# Minibinder variants against a Tannerella transcriptional accessory protein

The target is a transcriptional accessory protein from Tannerella, or possibly one domain of it. Its site is the edge and largely hydrophobic face of a β-sheet, together with the adjoining loops. All structures and changes in binding described here come from prediction, not measurement.

Target sequence: MDTHTTSNEIQIELTDEVAQGTYVNLAVIAHSEDEFVFDFIRLVPGVPKAKVKCRLIMTPDNARRLLHTLDENLRQYDETRQGGGADDANSFGGMLPPIGKPGEA

Starting minibinder, 91 residues: LKIYALPKYYDPEKEIAFKIALKLILDLAKYFYGVDYGEDYELEEYSDSELEKFDPKNFFYVNAFDMFDPDGGYEPLYSFVVKVDPDDLNQ

The two are predicted to dock like this:
């Protein structure tokens, strides 16, 4: 009477090539109806050549989840830097460009 | 291919990011719509009235930003709205 279902465990492999990471300093983000595309690029000062290091493709839902996760991490980072002083409920931040306008430089 | 941009660059080093974005826009048009424009594009200044004319199926957005410029703020360096002619989509 030893019928026992083995649990489904996800195996994670991190190769040395990936583990060393990829330095990037420019991003180009594009979207159409159904996909977000993230191109991450490395610019080398003084060299007129740029290399796209990776292109990531995700659904709008997953892009939104990535934004939320990043936002939460930045909030934790900011609490350490600001000493925990919450002034106003200015949660939207005027730093994001308005919808329907290209950003001003 | 019509590219509506806010192309303000006075710094030669930031100009290379603009050129990179333009090259990627041409590839992204091919990726999103299957149309190979080669080098055939028109670069125009953004205007609010042009946005009201856009069919959501015929355009895509592209934003480029310097992720590591502490003086750059959080806004994109360059923003583009790329319009694809519907007649080209019949290919």
């Amino acid at each position: 009477m030893d019928t026992h279902t083995t649990s489904n465990e996800i195996q994670i492999e991190l190769t040395d090539e990936v583990a060393q990471g990829t330095y990037v300093n420019l991003a180009v983000i594009a979207h159409s109806e159904d996909e977000f595309v993230f191109d991450f690029i490395r610019l080398v000062p003084g060299v007129p050549k740029a290399k796209v290091k990776c292109r990531l493709i995700m659904t709008p839902d997953n892009a939104r989840r990535l934004l939320h996760t990043l936002d939460e991490n930045l909030r934790q980072y900011d609490e350490t830097r600001q000493g925990g002083g919450a002034d106003d409920a200015n949660s939207f931040g005027g730093m994001l460009p308005p919808i329907g306008k290209p950003g001003e430089a | 291919l019509k590219i509506y941009a806010l192309p303000k660059y006075y710094d030669p080093e930031k100009e290379i990011a603009f050129k990179i974005a333009l090259k990627l826009i041409l590839d992204l048009a091919k990726y999103f719509y299957g149309v190979d424009y080669g080098e055939d594009y028109e670069l125009e200044e953004y205007s609010d009235s042009e946005l009201e004319k856009f069919d959501p199926k015929n355009f895509f957005y592209v934003n480029a930003f310097d992720m590591f410029d502490p003086d750059g703020g959080y806004e994109p360096l360059y923003s583009f709205v790329v319009k694809v002619d519907p007649d080209d989509l019949n290919q």

In the starting design, binder strand 3 pairs with the sheet edge: Y61, N63 and F65 form backbone hydrogen bonds with target H31, I29 and A27, and binder M67 continues the pairing with target N25. Binder helix 1 covers the face of the sheet, including target L26, V28, A30 and V37. Each step alters the working design, meaning the best variant so far.

## Step 1: A64L+Y74Q

Binder A64, in strand 3, grazes target A27 and V28, while loop residue Y74 has no lasting target contact. The pair leaves the binder's predicted hold on the target about as it was. L64 rests against target L26 and V28, but binder A17 loses L26, so one contact may simply replace another. The starting design stays.

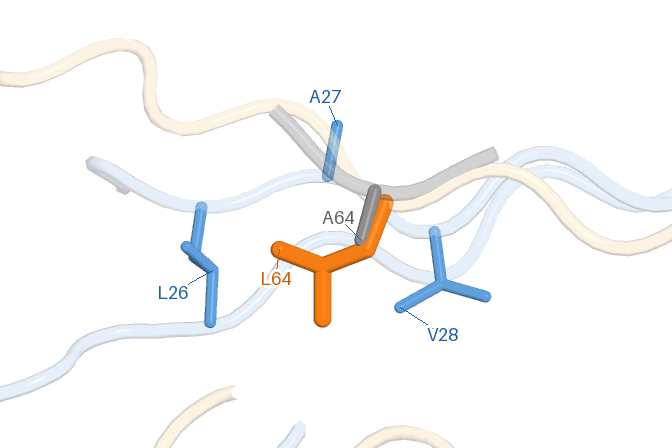
A64L beside target L26, A27 and V28, with the old side chain gray, the new one orange and target residues blue. These views use one predicted model apiece and draw its polar contacts as dashes; the discussion ignores those that don't recur across predictions.

## Step 2: F32Y+L77V

Binder F32, in helix 1, nestles among target A30, H31, S32 and V37; L77, in strand 4, is off the interface. Calculations indicate that the pair disfavors complex formation, and it is dropped. Y32 hydrogen-bonds to the backbone of target E35 but loses A30. The hydroxyl may shift the ring from its seat, though L77V could also contribute.

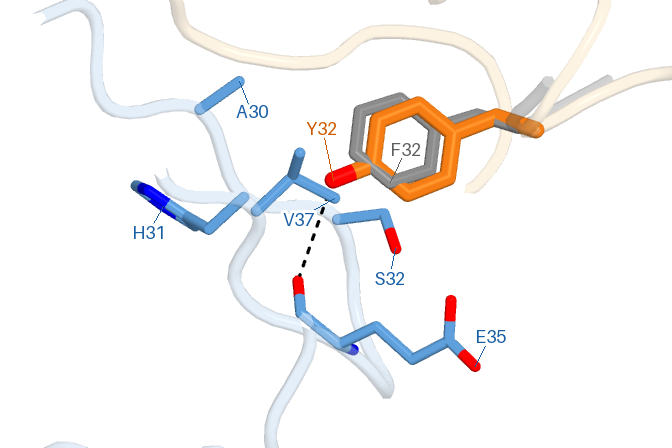
F32Y among target A30, H31, S32, E35 and V37.

## Step 3: Y74R+P76S

Neither of these binder loop residues touches the target consistently. In the model, the substitutions seem inconsequential for binding and are not kept. R74 and S76 find no partner either, and a new contact between binder I16 and target L43 brings no evident benefit.

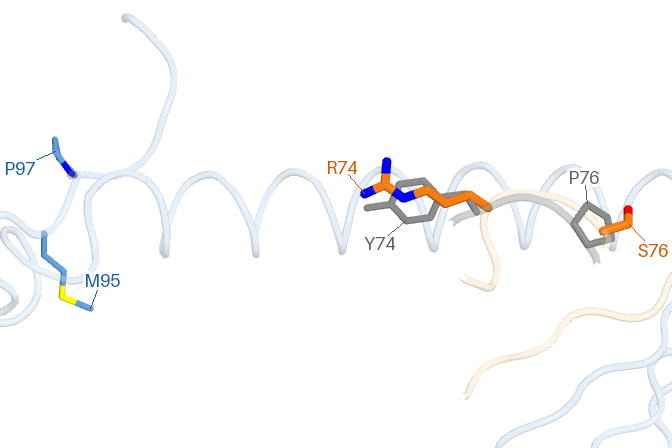
Y74R+P76S with target M95 and P97.

## Step 4: E75Y

Binder E75, in the same loop, has no regular partner on the target. One would expect the E75Y variant to bind about as tightly as the working design, which stands. Binder I16 again meets target L43, but the tyrosine ring finds no target surface to settle on.

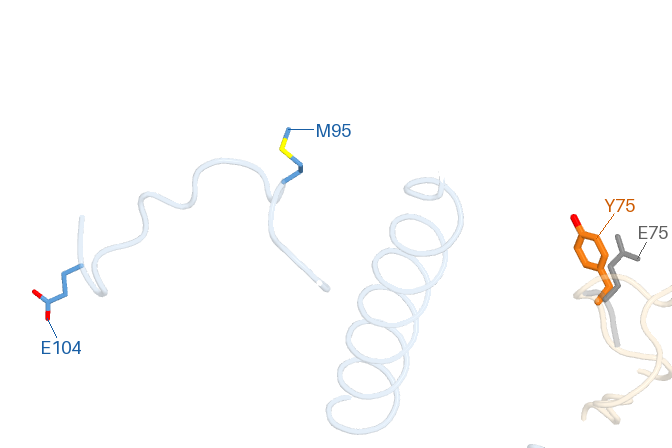
E75Y with target M95 and E104.

## Step 5: Y46T

Binder Y46 is a loop residue outside the interface. Y46T leaves the modelled hold essentially unchanged and is set aside. Threonine also stays clear of the target, and although binder I20 picks up target L43, that appears to count for little.

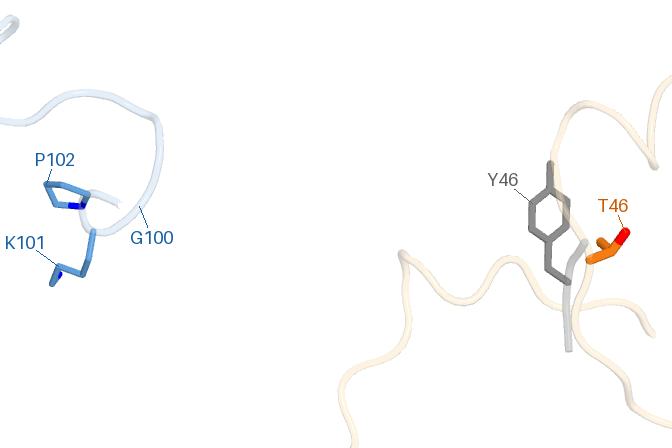
Y46T with target G100, K101 and P102.

## Step 6: F65I+F68D

Binder F65, in strand 3, pairs with the backbone of target A27 and lies against A27 and I29. Binder F68, in the following loop, leans on target V24 and N25. Calculations indicate that these substitutions favor complex formation, and both enter the working design.

I65 keeps the backbone bond and packing at target A27, though not the I29 contact, and binder M67 loses target L26. D68 stays against target N25 and hydrogen-bonds to both Y23 and N25. A small polar residue may suit these polar neighbors better than a phenyl ring, and β-branched isoleucine generally suits a strand. Because the substitutions come together, neither can take the credit alone.

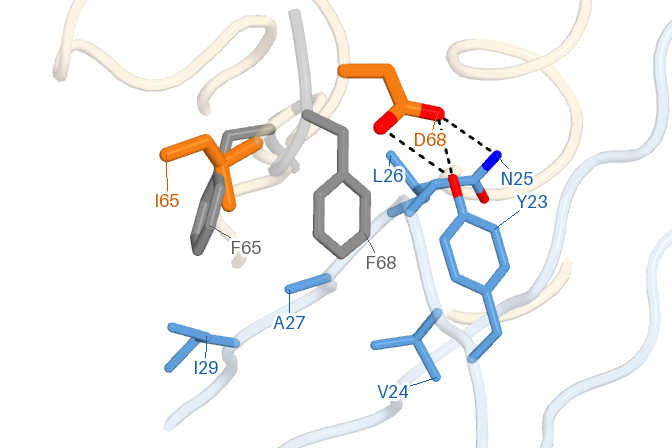
F65I+F68D along target Y23, V24, N25, L26, A27 and I29.

## Step 7: A17I

Binder A17, in helix 1, touches target L26. In the model, A17I seems favorable to binding, and it is carried forward. I17 reaches both L26 and L43 of the target, while binder I65 gains contact with target I29. The larger aliphatic side chain probably buries leucine surface that a methyl group leaves uncovered.

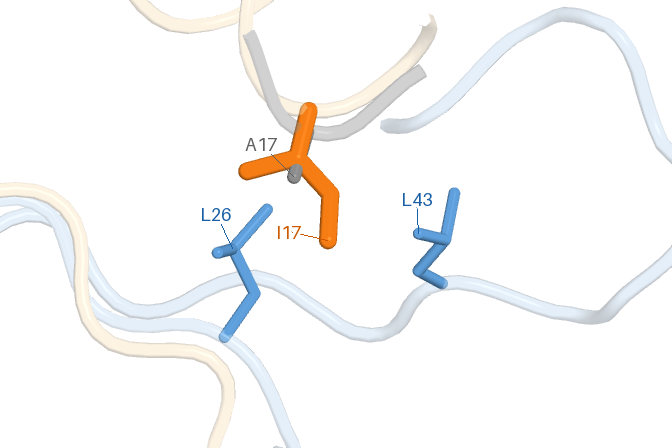
A17I beside target L26 and L43.

## Step 8: F32R

The ring of binder F32 sits against target A30, H31, S32 and V37. One would expect the F32R variant to bind more weakly than the working design, so phenylalanine stays. R32 only brushes target E35. Its neighbors suffer too: binder L28 loses target A30, and binder Y31 loses its hydrogen bond and packing with E35, although binder M67 regains target L26. A flexible, charged chain apparently cannot replace the ring that seats this part of the helix.

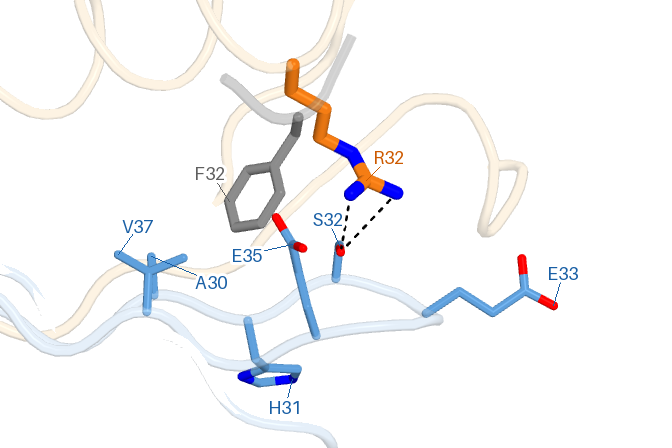
F32R among target A30, H31, S32, E33, E35 and V37.

## Step 9: A5P+D11N

Binder A5, in strand 1, and D11, in a loop, both lie outside the interface. The pair leaves the predicted hold much as it was and is not adopted. Neither new residue engages the target, and binder M67 trades target F40 for L26, perhaps an even exchange.

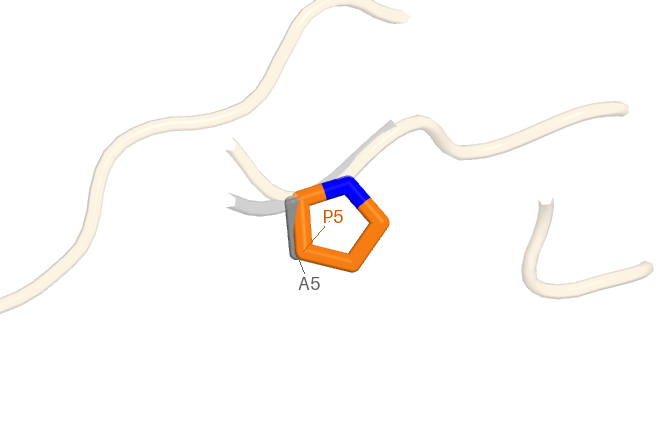
A5P, with no target residue near enough to draw.

## Step 10: D27K

Binder D27, in helix 1, forms a salt bridge with target R55. Calculations indicate that reversing its charge is roughly neutral toward complex formation, and D27 is retained. K27 loses the bridge and finds no other partner. The ion pair may be worth little, as is common where water competes for both charges.

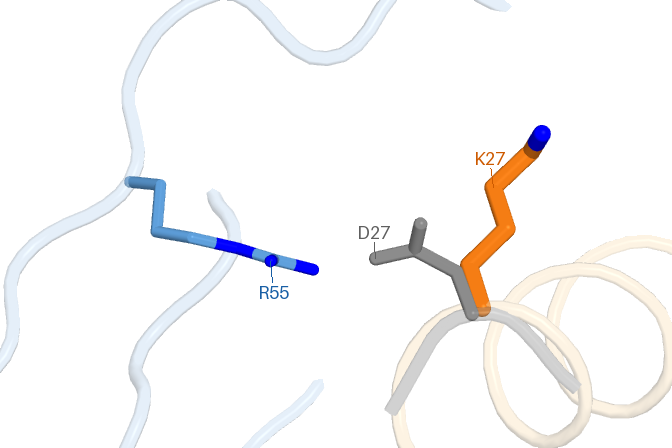
D27K beside target R55.

## Step 11: D27N+K57H

Binder D27 pairs with target R55, while binder loop residue K57 skims target E33. In the model, the two substitutions seem inconsequential for binding, and neither is kept. N27 hydrogen-bonds to R55, and H57 to E33. These bonds may do little more than replace the salt bridge and interactions with water.

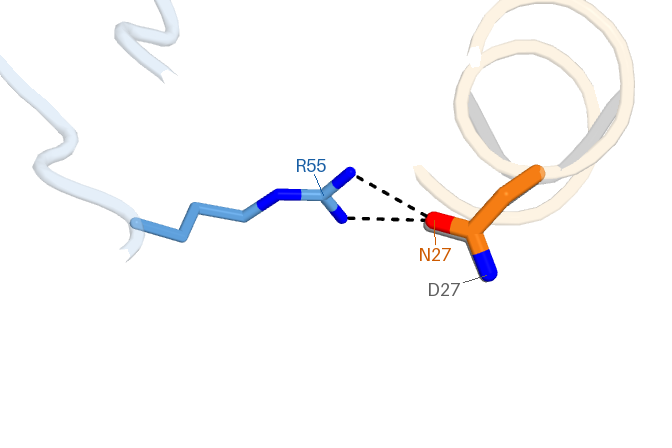
D27N beside target R55.

## Step 12: F59T

Binder F59, in strand 3, has only a glancing contact with target S32. One would expect the F59T variant to bind more tightly, and it becomes the working design. T59 touches S32 just as lightly, so the contacts do not explain the gain. One possibility is that threonine, a good strand former, steadies the segment that pairs with the target.

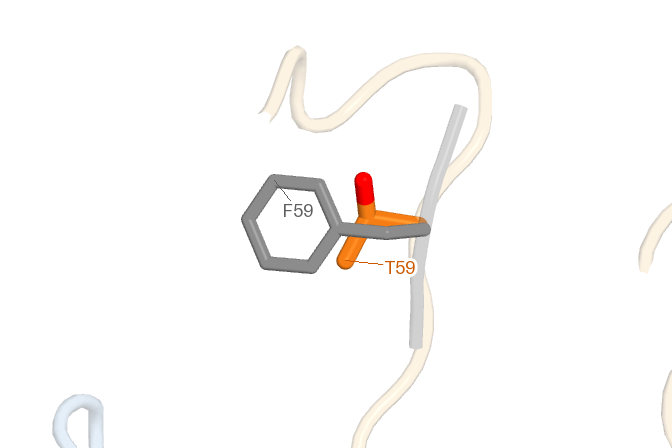
F59T, with the old binder laid onto the new pose and no target residue near enough to draw.

## Step 13: D27K

With T59 in place, binder D27 still bridges to target R55. D27K leaves the computed hold about where it was, and the working design stands. Lysine again has no stable target contact, which supports the inference that this salt bridge is dispensable.

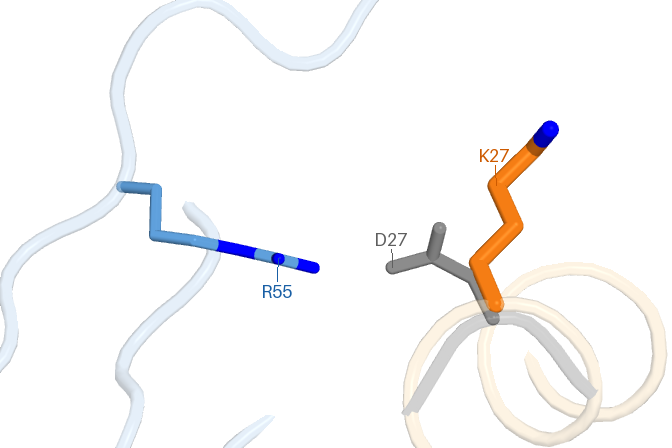
D27K with target R55.

## Step 14: D68S

Binder D68 hydrogen-bonds to target Y23 and N25 and rests on N25. Calculations indicate that D68S is about neutral toward complex formation, so aspartate remains. S68 gives up Y23 but stays against N25, with a hydrogen bond between their backbones, while binder M67 loses target F40. A negative charge therefore appears unnecessary here.

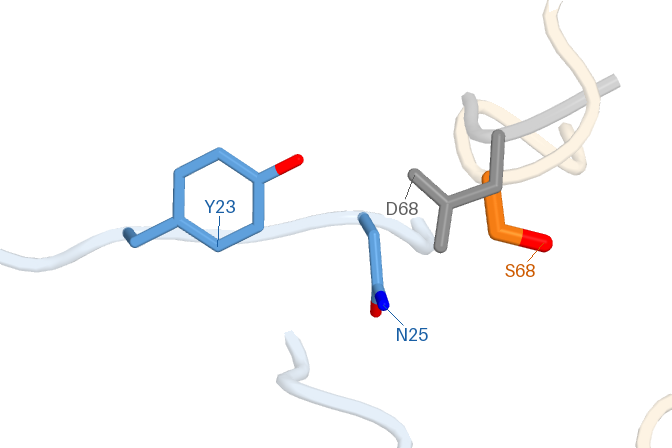
D68S beside target Y23 and N25.

## Step 15: V81W

Binder V81, in strand 4, makes no sustained contact with the target. In the model, V81W seems to matter little for binding and is left out. Even the bulky indole gains no target contact, and binder I65 loses target I29 at no apparent cost.

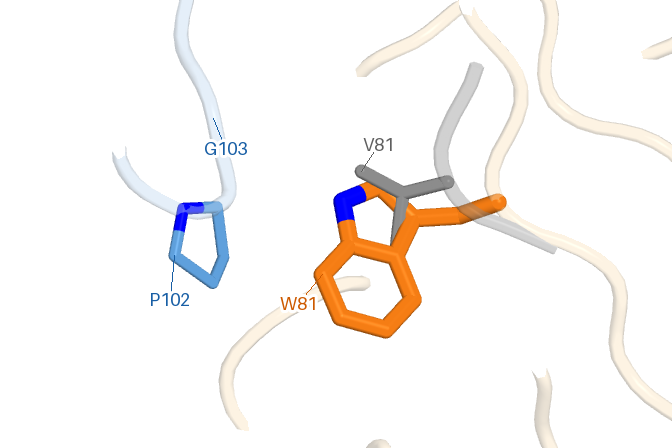
V81W with target P102 and G103.

## Step 16: Y31M+F32N

In helix 1, binder Y31 hydrogen-bonds to target E35 and lies against E35, V37 and I57, while binder F32 covers target A30, H31, S32 and V37. One would expect this variant to bind more weakly than the working design, and it is discarded. M31 only skims target E35, V37, R55 and I57, and N32 hardly reaches S32 and E35. Losing the close packing of both rings is the likely cause, though their shares cannot be separated.

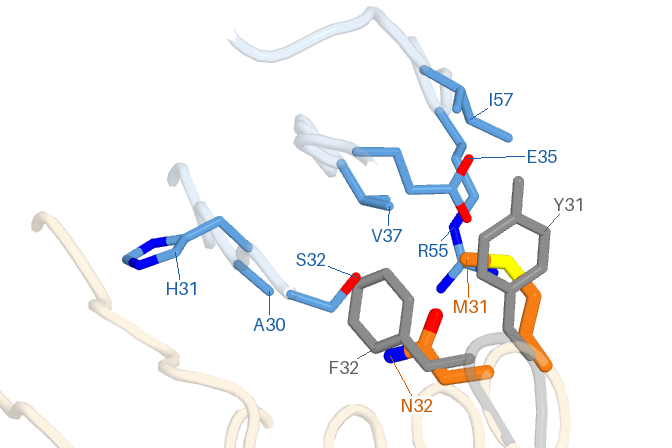
Y31M+F32N among target A30, H31, S32, E35, V37, R55 and I57.

## Step 17: L6Y

Binder L6 sits in a loop with no settled target contact. L6Y leaves the predicted hold much the same and is not carried forward. Tyrosine makes no lasting contact either, so its ring and hydroxyl presumably add nothing to the interface.

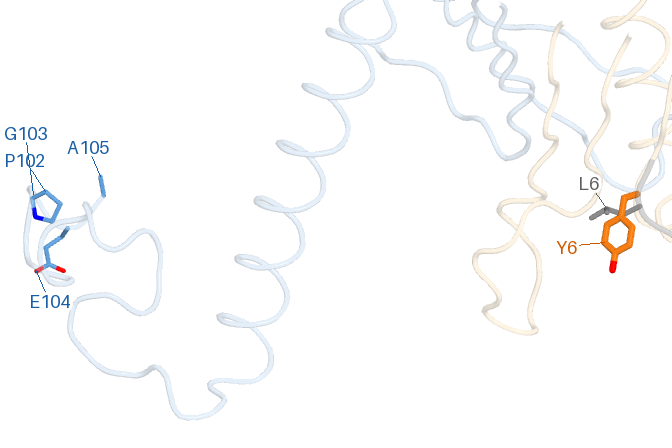
L6Y with target P102, G103, E104 and A105.

## Step 18: M67L+Y74L

Binder loop residue M67 touches target V24, N25 and F40 and shares a backbone hydrogen bond with N25; binder Y74 is off the interface. Calculations indicate that the pair is about neutral toward complex formation, and it is not kept. L67 preserves the backbone bond and lies along target N25, L26 and A27, while L74 stays unengaged. One hydrophobic fit seems to stand in for another.

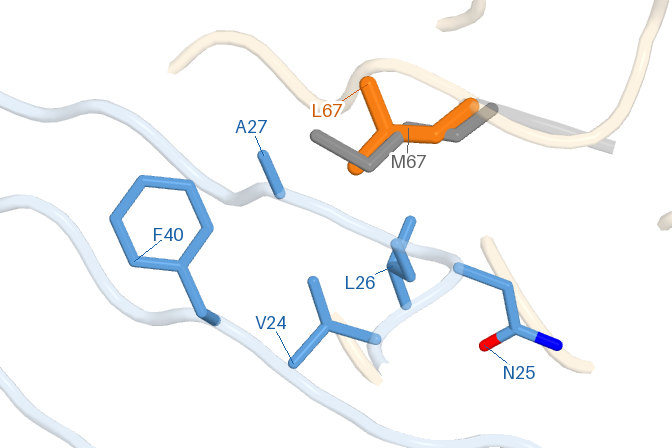
M67L among target V24, N25, L26, A27 and F40.

## Step 19: S47E

Binder S47 lies in a loop away from the target. In the model, S47E seems inconsequential for binding, and serine stays. The glutamate has no target partner, so its charge is probably too distant to matter.

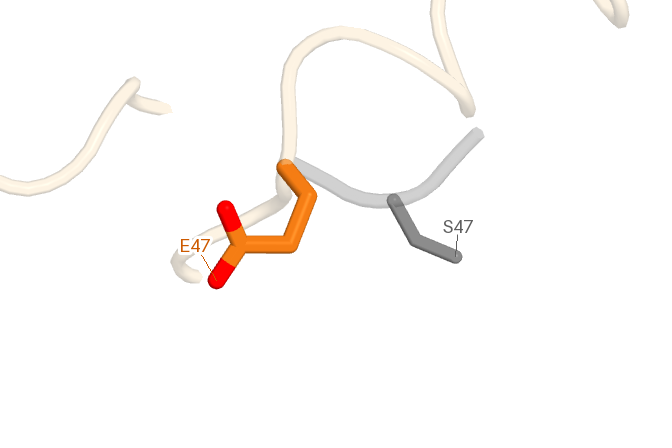
S47E, with no target residue near enough to draw.

## Final design: A17I+F59T+F65I+F68D

The best design of the series is the one from step 12. It is predicted to bind far better than the starting design, and its interface is modelled with confidence.

Final sequence: LKIYALPKYYDPEKEIIFKIALKLILDLAKYFYGVDYGEDYELEEYSDSELEKFDPKNTFYVNAIDMDDPDGGYEPLYSFVVKVDPDDLNQ

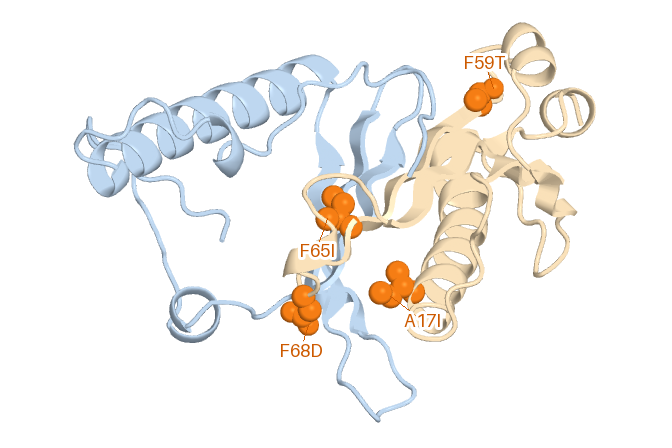
The whole final complex, with the target pale blue, the binder pale orange and the side chains of A17I+F59T+F65I+F68D as orange spheres.

## What this target wants from a binder

The predictions favor a strand paired with the target's sheet edge and a hydrophobic helix across its face. Binder positions 61, 63, 65 and 67 supply backbone hydrogen bonds to target H31, I29, A27 and N25. On the helix, aliphatic I17, I20, L24 and L28 cover target L26, L43, A50, V28 and V37, with isoleucine preferred to alanine at 17. Binder Y31 and F32 complete that surface with aromatic rings around target V37.

Along the binder strand and its loop, the predictions favor threonine over phenylalanine at 59, and isoleucine at 65 combined with a small polar residue, aspartate or serine, at 68. Methionine and leucine both appear to serve at 67.

The main thing to avoid is replacing binder F32 with a charged or more polar residue. Arginine alone weakens predicted binding, as do the paired substitutions containing tyrosine or asparagine there. The salt bridge to target R55 appears optional, and substitutions at positions that never touch the target bring no predicted gain.